Student: What is the starting design, and how does it sit on its target?

The target is thioredoxin from Microbacteriaceae: MITVYGKPDCTDWARSKAILESMGLTYRFLDIASDFEAGKRAENISGGQSSPVIVFPDGSFVVEPSDEELTAKLNR

The starting minibinder has 91 residues: SLMEAKKKELEKLLKELAEEMKEDMRKAYEEAKKSGEDPKEALQAVKNVHLEIAYDIKDEVGLPPSKEFEDMISKALDSALDEMKKELLGQ

The two are predicted to dock like this:
Amino acid sequence: MITVYGKPDCTDWARSKAILESMGLTYRFLDIASDFEAGKRAENISGGQSSPVIVFPDGSFVVEPSDEELTAKLNR
Amino acid sequence: SLMEAKKKELEKLLKELAEEMKEDMRKAYEEAKKSGEDPKEALQAVKNVHLEIAYDIKDEVGLPPSKEFEDMISKALDSALDEMKKELLGQ
């Protein structure tokens, strides 16, 4: 399961969301703006406060990825 | 009390999770060696998976967000990760 730590209205997330959905991928979205615990989890994973943090089923992750970076990760 | 029983259940489940994490880390380390991937990144990826499981366990037990439970989760997983860094990476 792909897990996304992000803010619903974030432009960077909107781009990544479009890519995930265009590829037919399912994901769990955790809203770090309204869920304090989700925010702390994202910081623990990424080491910073930037969003979105996208965590793949194997535990690897990307932070604020470019479209190319996200696509390359998803095709591996 | 019900809260104390839930805390004891969480503690028990986190100990079991930490043992599973260490076993998965040993496997991930060997796979990273075979593939030429960075073993440190492999261990961190396994921890990220188990971190999500730990929070799911807390929620299923019925405990609210709190610093106490964040500390319980961190203690269990970071202690296990430190053991694996020493065992597998010599750190």
């Amino acid at each position: 399961m792909i897990t996304v730590y992000g803010k619903p209205d974030c432009t960077d997330w909107a781009r990544s969301k479009a890519i995930l959905e265009s590829m037919g991928l399912t994901y769990r979205f955790l809203d770090i703006a309204s869920d304090f615990e989700a925010g702390k989890r994202a910081e623990n994973i990424s080491g910073g406060q930037s969003s979105p943090v996208i965590v793949f089923p194997d535990g690897s992750f990307v932070v604020e990825p470019s479209d190319e970076e996200l696509t390359a990760k998803l095709n591996r | 009390s019900l809260m104390e029983a839930k805390k004891k259940e969480l503690e028990k489940l986190l100990k079991e999770l930490a043992e599973e994490m260490k076993e998965d880390m040993r496997k991930a380390y060997e796979e990273a060696k075979k593939s030429g991937e960075d073993p440190k990144e492999a261990l961190q990826a396994v921890k990220n998976v188990h971190l999500e499981i730990a929070y799911d366990i807390k929620d299923e037990v019925g405990l609210p967000p709190s610093k106490e439970f964040e500390d319980m989760i961190s203690k269990a997983l970071d202690s296990a990760l430190d053991e694996m860094k020493k065992e597998l990476l010599g750190q």

Tutor: Its second helix does most of the contacting. Binder Ala45 and Asn48 lie against target Gly59, Leu51 meets target Asn44, and Tyr55 rests on target Glu37 and Arg41. Binder Glu52 and Lys58 form salt bridges with target Arg28 and Glu37, respectively. The following loop and third helix add contacts through Pro65 and Glu70. All structures and binding outcomes here are computed, not measured.

Student: What does p.Glu52Asp do to the binder?

Tutor: It gives a better predicted binder and becomes the parent sequence. Glu52 pairs with target Arg28 and hydrogen-bonds to target Tyr5. Asp52 gives up that hydrogen bond but bridges both Arg28 and Arg41, so the shorter side chain seems to place its charge more usefully.

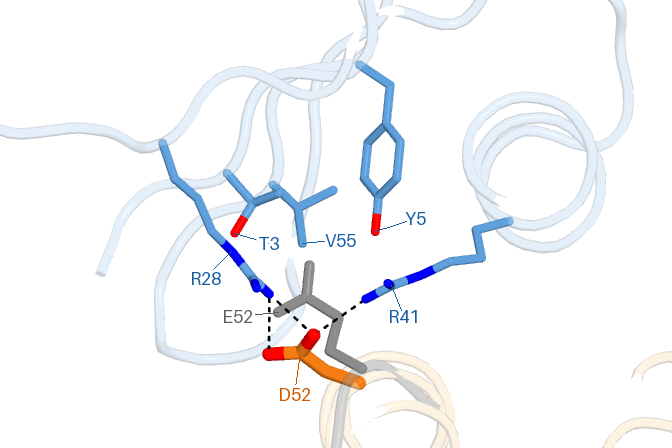
The p.Glu52Asp substitution near target Tyr5, Arg28 and Arg41, with the old side chain gray, the new one orange and target residues blue. Throughout, dashed lines are the polar contacts of just the one model drawn; a bond that most other predictions lack is treated as absent in the text.

Student: And p.Glu70Leu, in the third helix?

Tutor: That design is a poorer predicted binder. In the parent sequence, Glu70 touches target Phe36 and Lys40 and sits near the like charge of target Glu37. Leucine removes that repulsion and touches all three, but a greasy side chain may be ill suited to two charged neighbors.

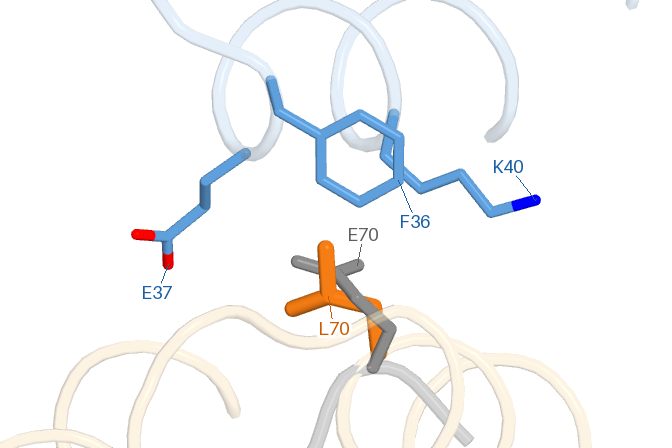
The p.Glu70Leu substitution beside target Phe36, Glu37 and Lys40.

Student: What about p.Phe69Gly + p.Glu70Ala?

Tutor: The pair makes a far better predicted binder and is carried forward as the parent sequence. Position 69 has no lasting target contact before or after, and Ala70 sheds the glutamate's contacts and repulsion. Elsewhere, the backbone of binder Ser66 gains a hydrogen bond to target Glu37, and binder Asp78 gains one to target Asn44. Smaller residues may let this region settle differently, though neither substitution can be credited alone.

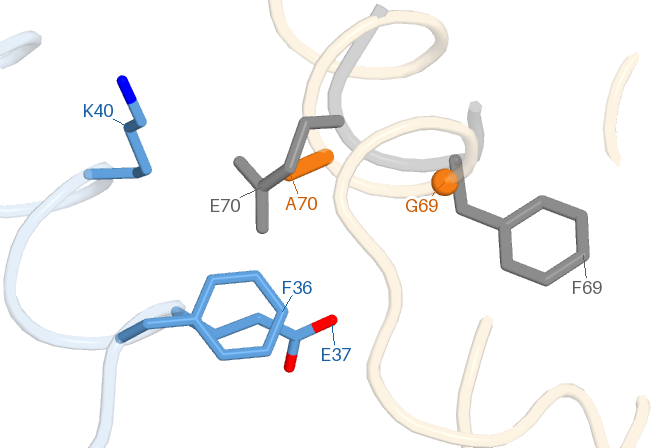
The p.Phe69Gly + p.Glu70Ala substitutions with target Phe36, Glu37 and Lys40.

Student: How does p.Lys47Leu fare?

Tutor: It is a poorer predicted binder, so the parent sequence stays. Lys47, in the second helix, hydrogen-bonds to target Asn44. Leucine has no polar tip for that job and makes no persistent contact.

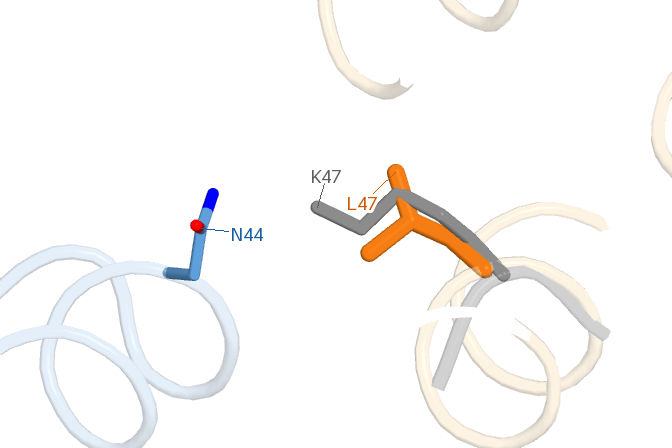
The p.Lys47Leu substitution near target Asn44.

Student: What happens with p.Ser74Leu?

Tutor: A poorer predicted binder results. Ser74, in the third helix, only grazes target Asn44, while leucine presses against it. Meanwhile binder Leu51 loses Asn44, and the Ser66 bond to target Glu37 disappears. The added bulk probably displaces more useful contacts.

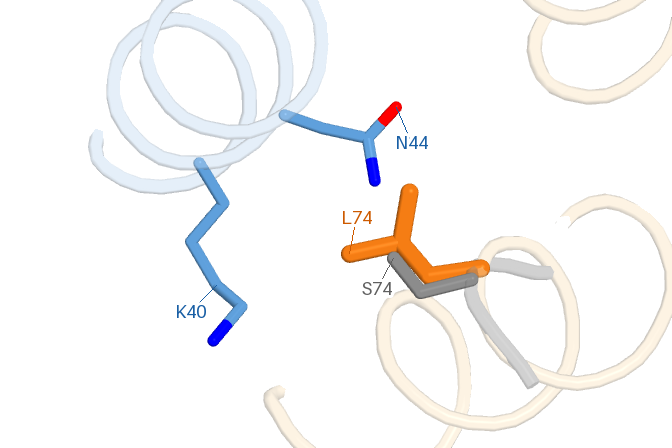
The p.Ser74Leu substitution with target Lys40 and Asn44.

Student: And p.Met25Leu + p.Ala45Arg?

Tutor: Together they yield a poorer predicted binder. Position 25, in the first helix, stays off the target. Arg45 extends alanine's contact with target Gly59 to Asp58, and binder Lys47 gains a bond to the backbone of target Asn44. These gains don't explain the decline, and this design can't separate the two substitutions.

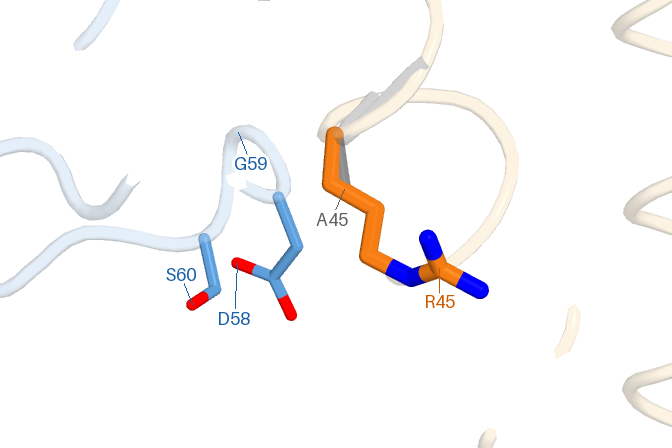
The p.Ala45Arg substitution beside target Asp58, Gly59 and Ser60.

Student: What comes of p.Tyr55Phe + p.Ser66Ala?

Tutor: This is a far poorer predicted binder. Phe55 still lies against target Glu37 and Arg41, but in the loop, Ala66 loses the backbone bond to Glu37 and merely brushes it and target Phe36. Alanine has the same backbone groups as serine, so the loop presumably shifts. Either missing hydroxyl could be responsible.

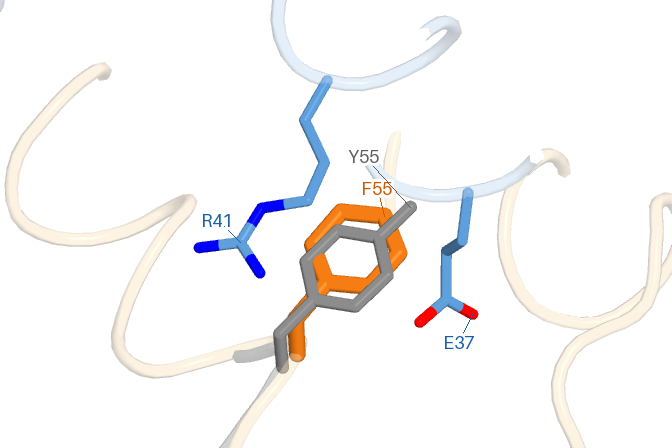
The p.Tyr55Phe substitution against target Glu37 and Arg41.

Student: What about p.Ala45Met?

Tutor: Methionine there makes a poorer predicted binder. It reaches beyond target Gly59 to Asp58 and Ser60, and binder Lys47 again gains a bond to the backbone of target Asn44. The contacts show no obvious fault, but this small, polar stretch may have little use for a long side chain.

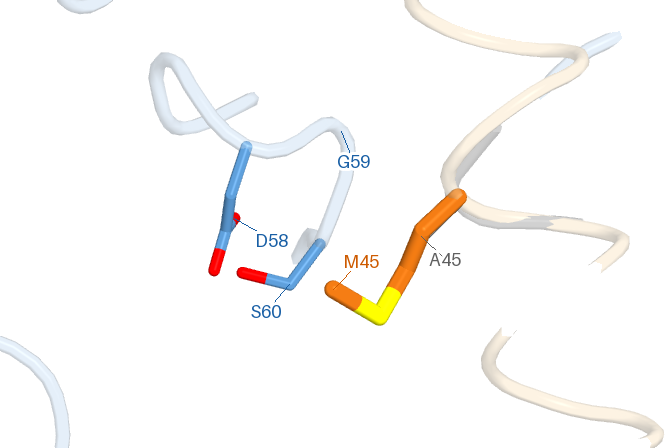
The p.Ala45Met substitution beside target Asp58, Gly59 and Ser60.

Student: And restoring glutamate with p.Asp52Glu?

Tutor: The reversal is a poorer predicted binder. Glu52 keeps the salt bridge to target Arg28 but loses the one to Arg41. The charge is unchanged, which again suggests that side-chain length decides whether both arginines are engaged.

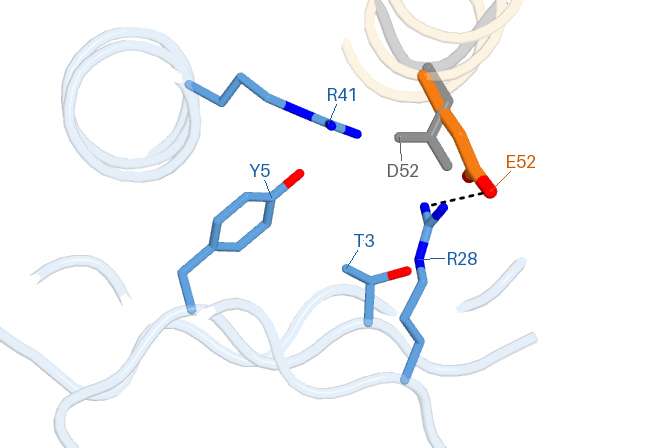
The p.Asp52Glu substitution with target Tyr5, Arg28 and Arg41.

Student: How does p.Lys47Asn + p.Asp78Glu turn out?

Tutor: It is a much poorer predicted binder. Both original residues hydrogen-bond to target Asn44. The shorter Asn47 falls out of contact, the longer Glu78 only skims it, and binder Leu51 loses it too. Staying polar is apparently not enough, though each substitution's share is unknown.

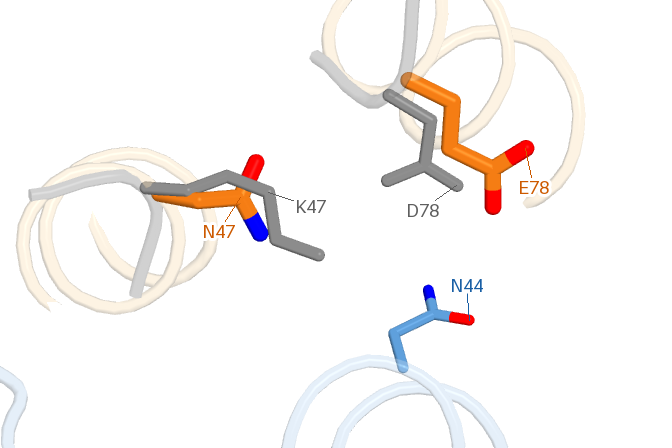
The p.Lys47Asn + p.Asp78Glu substitutions around target Asn44.

Student: And p.Pro65Ile + p.Asp78Ser?

Tutor: These give a far poorer predicted binder. Ile65 touches target Glu37 as proline does, while Ser78 loses the aspartate's bond to target Asn44. That loss may matter, but so may the loop stiffness that proline's ring provides.

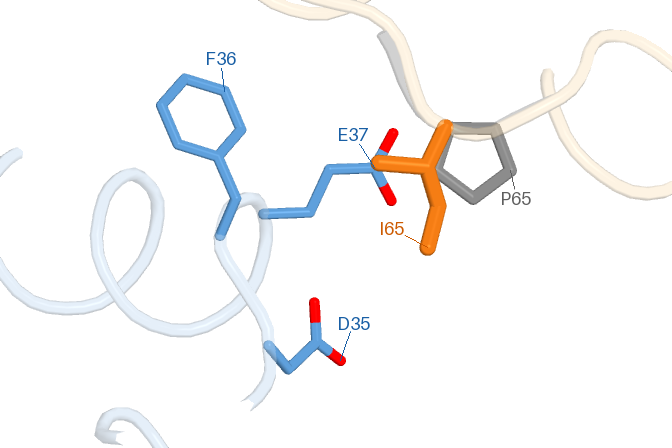
The p.Pro65Ile substitution near target Asp35, Phe36 and Glu37.

Student: What does p.Met25Leu do by itself?

Tutor: Alone, it makes a poorer predicted binder. Neither residue holds a contact with the target, so any effect is probably indirect, perhaps through the binder's own packing. It also means the earlier paired decline can't simply be blamed on Arg45.

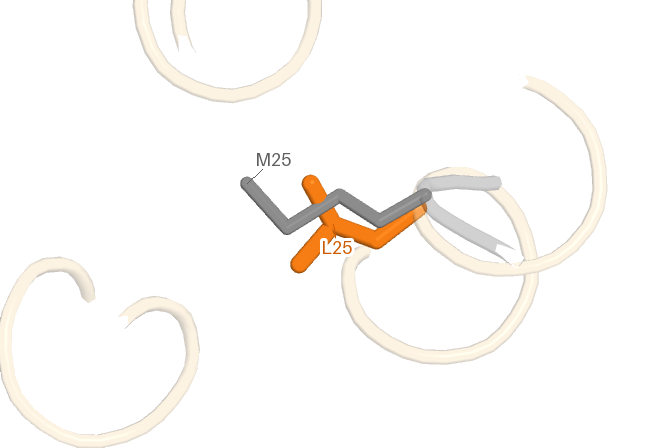
The p.Met25Leu substitution, with no target residue close enough to draw.

Student: What about p.Ala45Asn?

Tutor: It is about as good a predicted binder as the parent sequence, which is kept. Asn45 retains target Gly59 and adds Ser60. A modest polar side chain seems tolerated, without benefit from the extra contact.

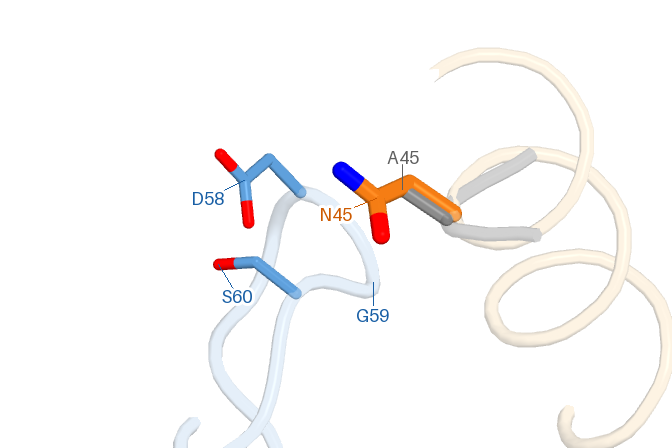
The p.Ala45Asn substitution beside target Asp58, Gly59 and Ser60.

Student: And p.Pro65Leu + p.Ser74Lys?

Tutor: That combination is a far poorer predicted binder. In the parent sequence, Pro65 rests on target Glu37 and Ser74 grazes target Asn44. The new design can't be placed reliably on the target, so its contacts offer no explanation. A looser loop or crowding at position 74 is only a guess.

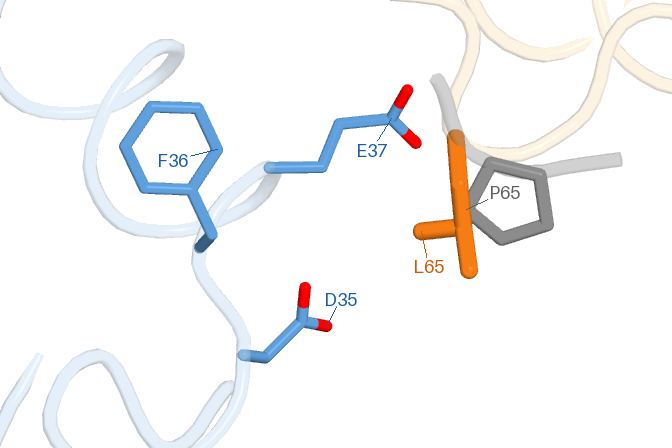
The p.Pro65Leu substitution with target Asp35, Phe36 and Glu37.

Student: What happens with p.Ala45Leu + p.Lys47Tyr?

Tutor: The result is a much poorer predicted binder. Leu45 adds target Ser60 to the Gly59 contact, but Tyr47 trades a hydrogen bond to target Asn44 for a glancing touch. Binder Leu51 and Asp78 lose Asn44 as well. Disruption there is a plausible cause, although Leu45 may contribute.

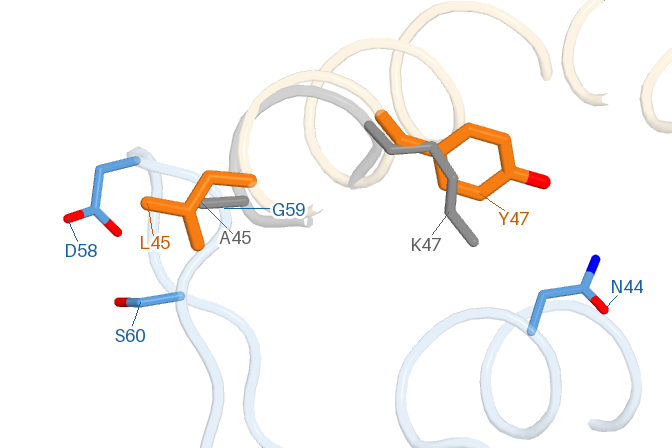
The p.Ala45Leu + p.Lys47Tyr substitutions with target Asn44, Asp58, Gly59 and Ser60.

Student: How about p.Asn48Thr?

Tutor: Threonine gives a poorer predicted binder. It keeps the asparagine's contacts with target Ile45 and Gly59 but loses the hydrogen bond to the Gly59 backbone. Its hydroxyl probably can't reach as far as the amide.

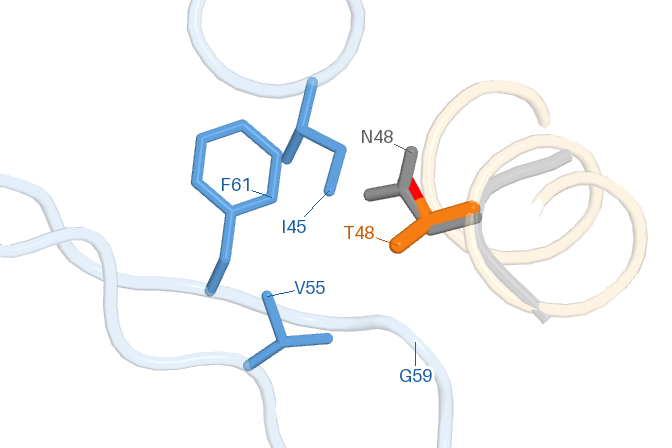
The p.Asn48Thr substitution near target Ile45, Gly59 and Phe61.

Student: And p.Ala45Ser?

Tutor: This one is neither a noticeably better nor a poorer predicted binder, and the parent sequence stands. Serine touches target Gly59 just as alanine does, consistent with a position that accepts compact residues.

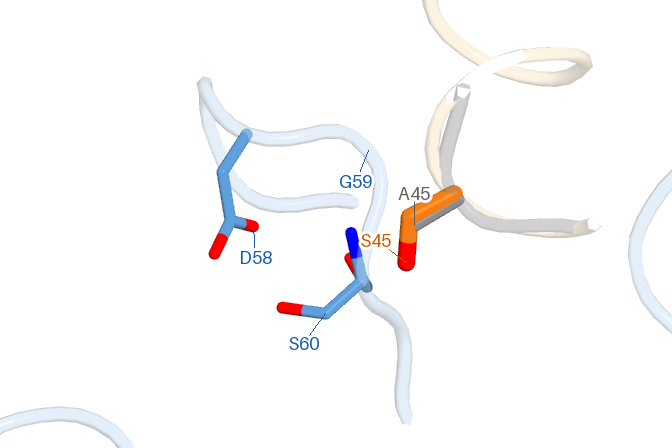
The p.Ala45Ser substitution beside target Asp58, Gly59 and Ser60.

Student: What does p.Lys47Arg do?

Tutor: It makes a far poorer predicted binder, despite keeping the positive charge. Arg47 loses lysine's hydrogen bond and hardly meets target Asn44. The bonds from binder Asp78 to Asn44 and from Ser66 to target Glu37 also vanish. Arginine's broad, flat tip may unsettle an arrangement that lysine fits.

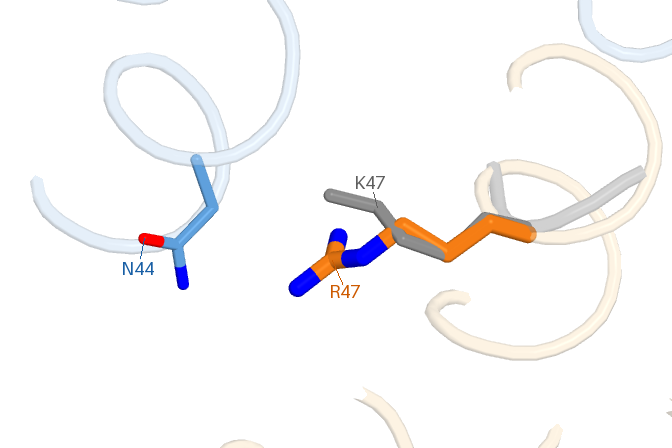
The p.Lys47Arg substitution near target Asn44.

Student: Which design is best overall?

Tutor: The one carrying p.Glu52Asp + p.Phe69Gly + p.Glu70Ala. It is a far better predicted binder than the starting design, and its interface is modelled with confidence.

Its sequence is: SLMEAKKKELEKLLKELAEEMKEDMRKAYEEAKKSGEDPKEALQAVKNVHLDIAYDIKDEVGLPPSKEGADMISKALDSALDEMKKELLGQ

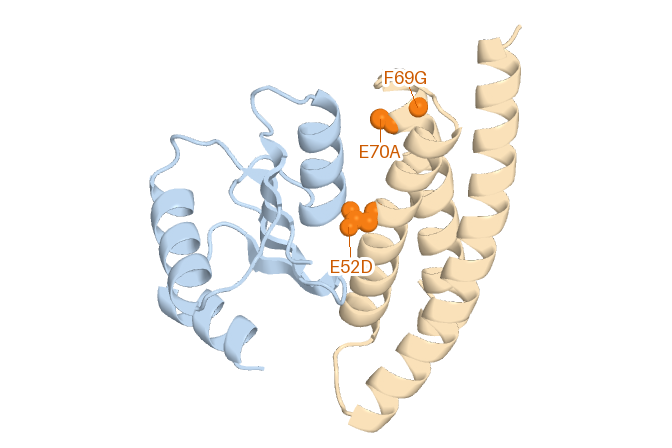
The whole final complex, with the target pale blue, the binder pale orange and side chains that differ from the start as orange spheres.

Student: So what does this target want from a binder?

Tutor: The predictions favor precisely placed polar groups. Binder position 52 suits a short acid, aspartate, that pairs with both target Arg28 and Arg41. Target Asn44 is held by hydrogen bonds from binder Lys47 and Asp78, with Leu51 alongside, and every design replacing that lysine is a poorer predicted binder. Binder Asn48 supplies an amide for the backbone of target Gly59. Around target Glu37, the favored design keeps Tyr55, the Lys58 salt bridge and the Pro65 and Ser66 loop, though the evidence for the tyrosine, the loop and Asp78 comes from paired substitutions.

Nearby, the predictions favor compact residues: glycine and alanine together at binder positions 69 and 70, serine at 74, and alanine, serine or asparagine at 45. They argue against leucine at 70 or 74, long side chains at 45, and replacing Met25 with leucine. Above all, they argue against bulk that adds contacts while displacing the hydrogen bonds to the target.